Interviewer: Which surface does the binder cover on this target, a phage tail assembly chaperone-like domain-containing protein?

The target sequence: MIIDAILKINPDAKVTVVGDDIDTCTITWHDGTAEISKDDIKAQLPSDLAIALTDLRIQRDSLLAETDFYALSDVTMSSDMTTYRQNLRDITTGLDTVEKVNNVTWPTKP

The starting binder: SLKEFFENVIREYLRRFGLNFSVDVEEIEFDEEKDSYYIKALLTEINPKGGPPIEPYAYFVARRDKNGEIEIIAVQVLPP

Designer: It covers an exposed strand edge and the short N-terminal helix beside it. Binder residues I73, V75 and V77 pair backbones with the target's V15, V17 and G19, while nearby side chains cover the target's M1, I3 and L7. All structures and binding outcomes here come from prediction rather than measurement.

Interviewer: Each round edits the incumbent, the best binder so far. Take E29->R + Y38->L. E29 has no lasting contact, while Y38 lies against the target's M1 and hydrogen-bonds to D4. Any binding penalty?

Designer: None; the prediction is a bonus, and this becomes the incumbent. L38 keeps M1 but gives up D4, and R29 makes no lasting contact. Elsewhere, binder R63 gains a salt bridge to D12, I73 meets L7 and V75 meets T16. The fit may be closer, though neither edit can be credited alone.

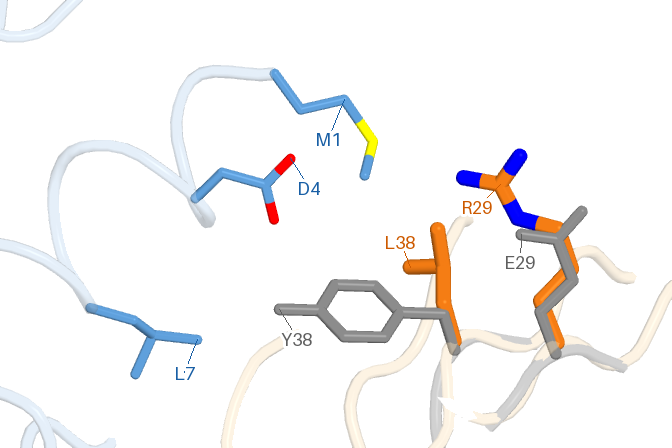
E29->R + Y38->L near target M1, D4 and L7, with old side chains gray, new ones orange and target residues blue. Dashes in these pictures mark polar contacts in a single prediction; only those that persist from model to model count as bonds in the text.

Interviewer: Is R63->M + E71->D likely to gain or lose affinity? R63 bonds to the target's D12 and P11 backbone, and E71 forms a salt bridge with K14.

Designer: Likely to lose a great deal. M63 has no steady partner, and the shorter D71 hardly reaches K14. Losing both charge pairs probably loosens this end of the interface.

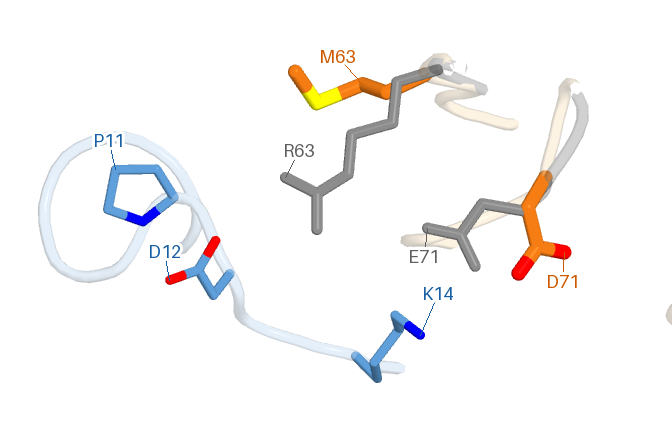
R63->M + E71->D with target P11, D12 and K14.

Interviewer: Does V75->K + V77->S raise, lower or preserve binding? These pairing valines rest on the target's T16 and V18.

Designer: It lowers predicted binding sharply. The backbone bonds survive, but both side-chain contacts vanish. Valine favors strand geometry, so the replacements may also support the pairing less well.

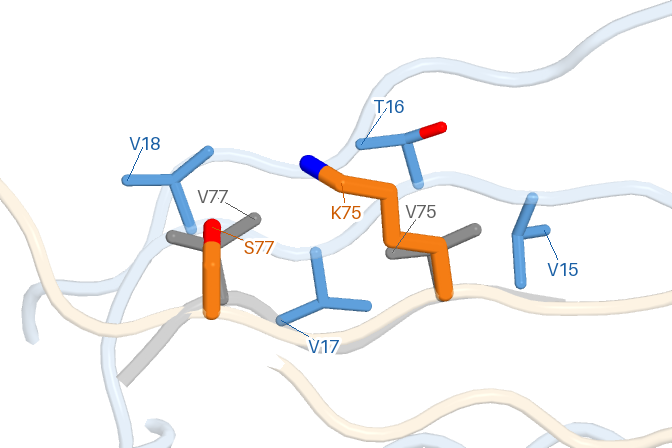
V75->K + V77->S along target V15 through V18.

Interviewer: Any penalty from E71->L alone, at the binder's salt bridge to K14?

Designer: Yes, a predicted penalty. Leucine finds no lasting contact. Together with the aspartate variant, this suggests the position needs both negative charge and reach.

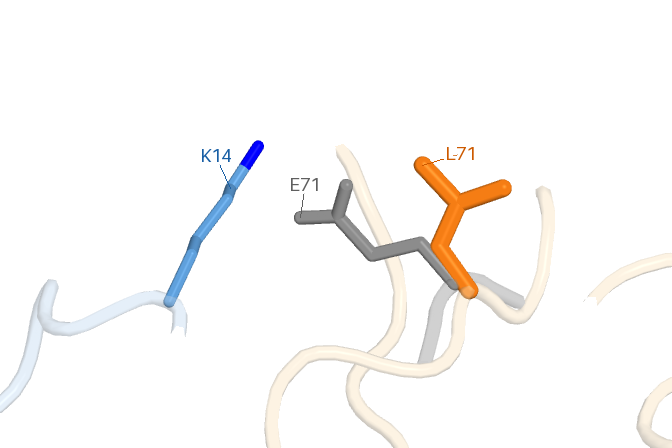
E71->L beside target K14.

Interviewer: Should F17->M + A74->L gain or lose affinity? F17, in the binder's helix, leans on target H30, and A74 sits against I3.

Designer: A heavy loss is expected. M17 only grazes T16 and H30. L74 reaches I3, I6, L7 and V15, but binder I73 loses L7 and Q76 loses its bond to I3's backbone. Leucine may wedge the surfaces apart, though the missing ring could also matter.

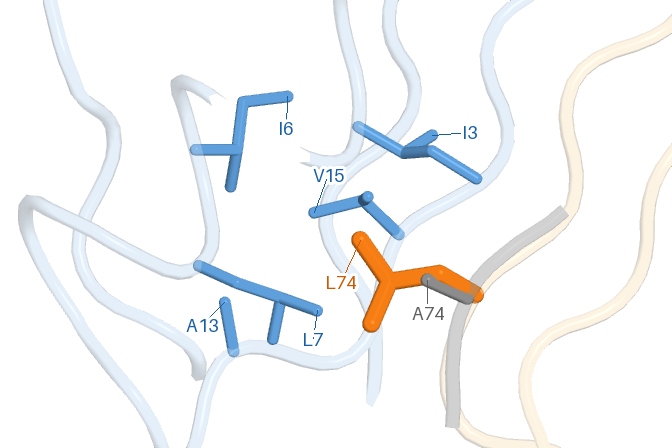
A74->L among target I3, I6, L7, A13 and V15.

Interviewer: What does R16->L + A74->E do to binding? R16 just brushes the target's D31, and A74 again starts against I3.

Designer: It lowers predicted binding greatly, and the binder can't be placed reliably. A larger, charged residue against a hydrophobic patch is a plausible cause, but the edits aren't separated.

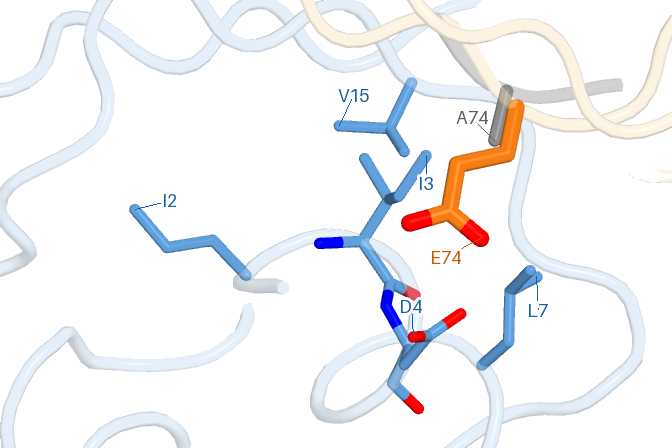
A74->E, overlaid on the earlier design's pose, near target I3, L7 and V15.

Interviewer: Any penalty from Y59->D + I73->R? Y59 covers the target's M1, and I73 touches L7 and K14 while pairing with V15.

Designer: Yes, a large predicted one. D59 still meets M1. R73 keeps the pairing and bonds to D12's backbone, but leaves L7 and brings positive charge close to K14. Repulsion and poorer hydrophobic cover may both contribute.

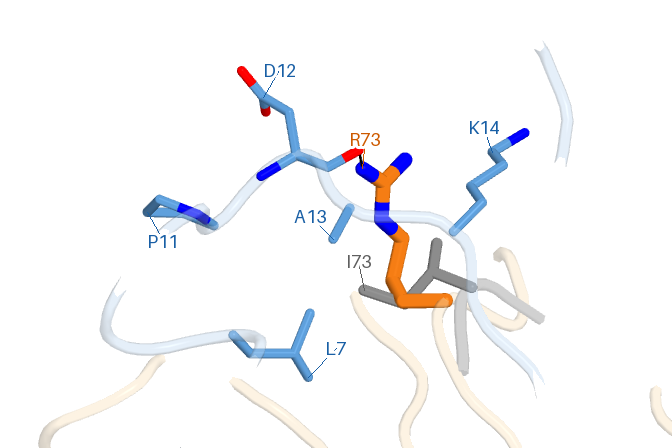
I73->R near target L7, D12 and K14.

Interviewer: Would L38->R gain or lose affinity, given that the leucine rests on target M1?

Designer: Likely neither; affinity probably holds, and the incumbent stays. Arginine trades M1 for a salt bridge with D4, apparently an even exchange.

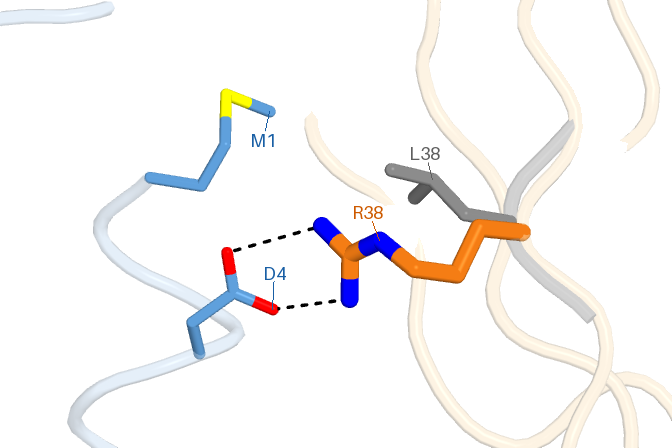
L38->R beside target M1 and D4.

Interviewer: Does A74->W + P79->K raise, lower or preserve binding? A74 meets the target's I3, and P79 lies over G19 and D20.

Designer: It lowers it drastically in the prediction, leaving no trustworthy placement. Tryptophan probably can't fit where alanine does, although replacing the proline may hurt too.

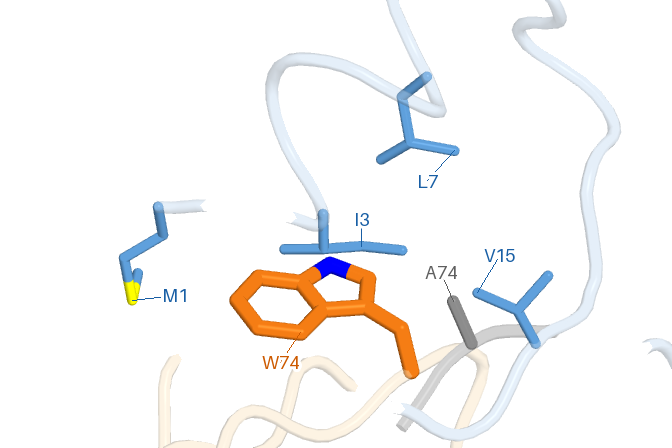
A74->W among target M1, I3, L7 and V15.

Interviewer: Any penalty from Y13->W + V61->L? Y13 skims the target's T16 and H30, and V61 contacts L7.

Designer: None predicted, and no bonus either, so neither is kept. W13 remains peripheral, and L61 only brushes I3 and L7. Binder Q76 loses its bonds to the I2 and I3 backbone but gains M1. The extra bulk seems to buy nothing.

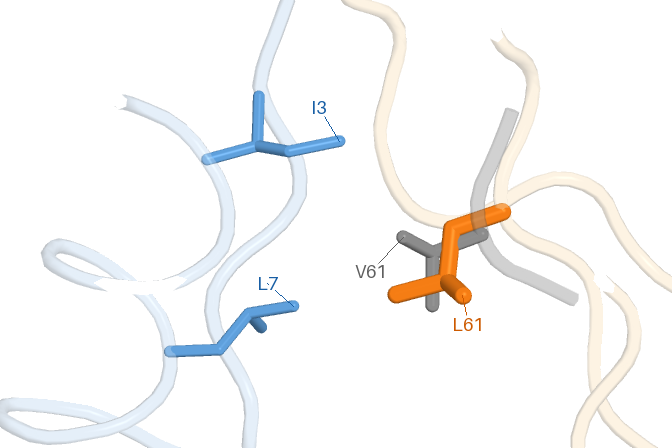
V61->L beside target I3 and L7.

Interviewer: Is V77->N likely to gain or lose affinity? The valine touches target V18 and pairs with V17 and G19.

Designer: Likely to lose a lot. N77 keeps only the V17 pairing, and binder Q76 and P79 also let go of G19. Like serine, asparagine favors strands less than valine does, so this end probably frays.

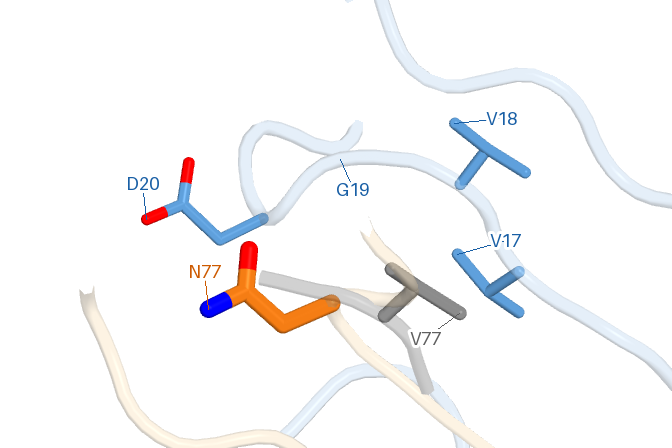
V77->N along target V17 through D20.

Interviewer: How does L78->I affect binding? This loop leucine hardly touches the target's D20.

Designer: It preserves predicted binding and isn't adopted. Isoleucine is just as distant, and although binder P79 slips off D20, that contact seems dispensable.

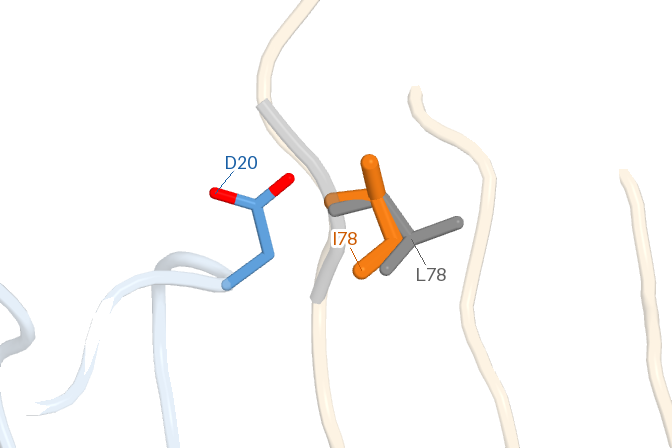
L78->I near target D20.

Interviewer: Any penalty from F17->R + Y59->W, whose original rings rest on the target's H30 and M1, respectively?

Designer: Yes, a penalty is predicted. W59 retains M1, but R17 only glances off H30. As with methionine, weaker contact with the histidine may contribute, though tryptophan could share the blame.

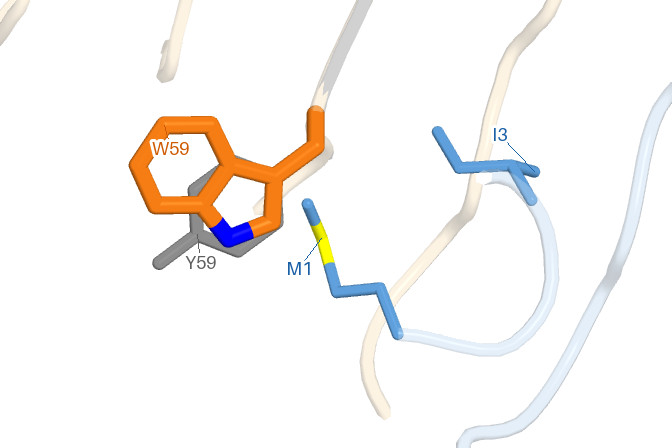
Y59->W beside target M1 and I3.

Interviewer: Should E27->G gain or lose affinity? This glutamate, on the binder's first strand, has no lasting target contact.

Designer: It's likely to gain, and it becomes the incumbent. G27 lightly touches I58 and S62 on another target helix. Binder E26 now bonds through its backbone to S62, and R29 lies against R57 despite their like charges, while V77 leaves V18. Removing the side chain probably lets that helix approach.

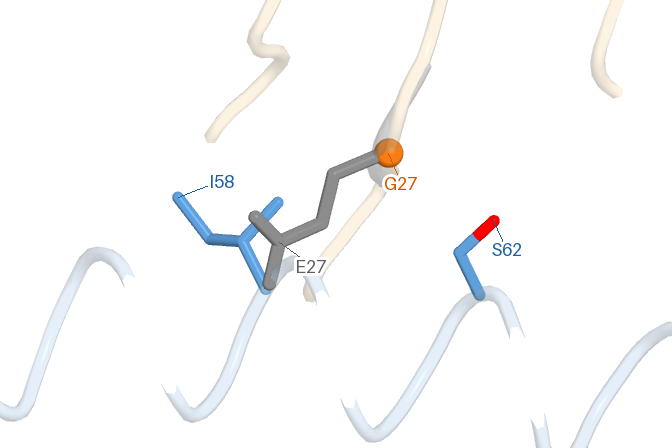
E27->G near target I58 and S62, with the old binder overlaid on the new pose.

Interviewer: Does E26->L + L78->Y raise, lower or preserve binding? E26 has that backbone bond to target S62, and L78 skims D20.

Designer: It preserves it in the prediction, so the incumbent stands. L26 keeps the bond, which needs no particular side chain. Y78 settles against D20 as binder P79 leaves it, perhaps an even trade.

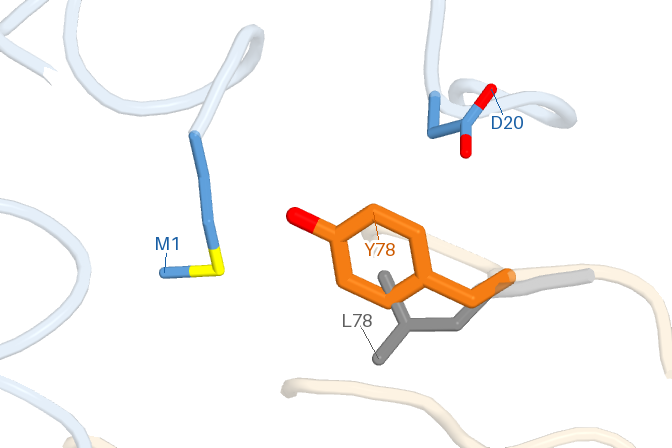
E26->L + L78->Y, shown at position 78 with target M1 and D20.

Interviewer: Any penalty from K40->V? In the incumbent, this lysine lies against the target's D55 and I58 and forms a salt bridge with D55.

Designer: Yes, a predicted penalty. Valine keeps I58 but loses D55, suggesting that the charge pair helps hold this helix.

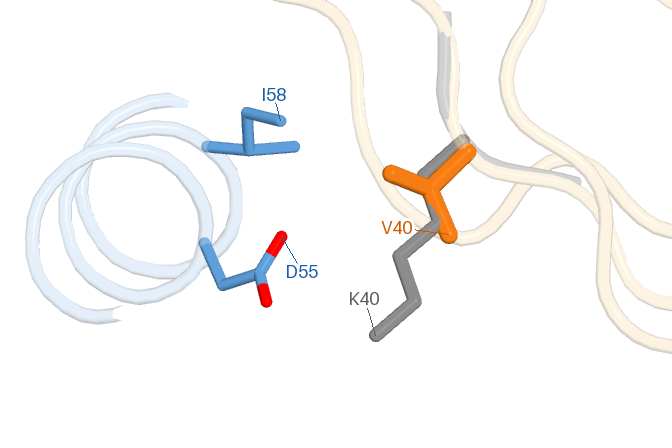
K40->V beside target D55 and I58.

Interviewer: Which design is best overall?

Designer: The one carrying E27->G + E29->R + Y38->L. Its predicted binding is far better than the starting binder's, and its modelled interface is confident. Binder R29 forms a salt bridge with D61, L38 and Y59 touch both M1 and I58, and Y59 hydrogen-bonds to D55.

Its sequence: SLKEFFENVIREYLRRFGLNFSVDVEGIRFDEEKDSYLIKALLTEINPKGGPPIEPYAYFVARRDKNGEIEIIAVQVLPP

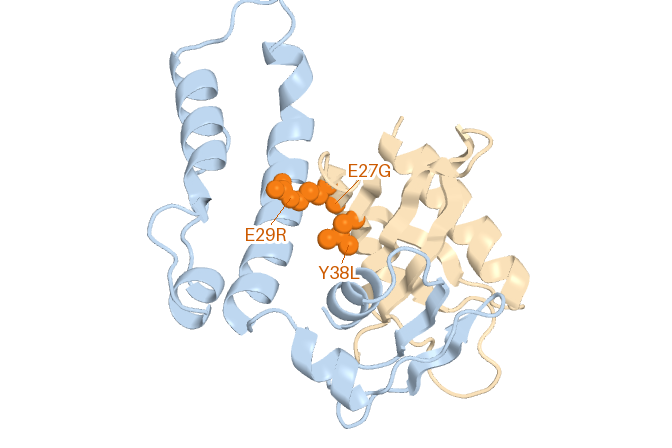
The final complex, with the target pale blue, the binder pale orange and side chains that differ from the start as orange spheres.

Interviewer: So what does this target want from a binder?

Designer: The predictions favor a strand paired with the target's V15, V17 and G19, with valine at binder position 77 and Q76 bonding to nearby target backbone. They also favor long, charged side chains: binder E71 for K14 and K40 for D55. Glycine at 27 appears to make room for the target's helix around I58.

Less certainly, because the evidence comes from paired edits, they favor binder I73 and V75, a small A74 against I3, R63 for D12, and aromatic F17 and Y59. Positions 38 and 78 tolerate some variety.

They disfavor bulk or charge at 74, positive charge beside the target's K14, polar replacements for the pairing valines, and removing the salt bridges at binder positions 40 and 71.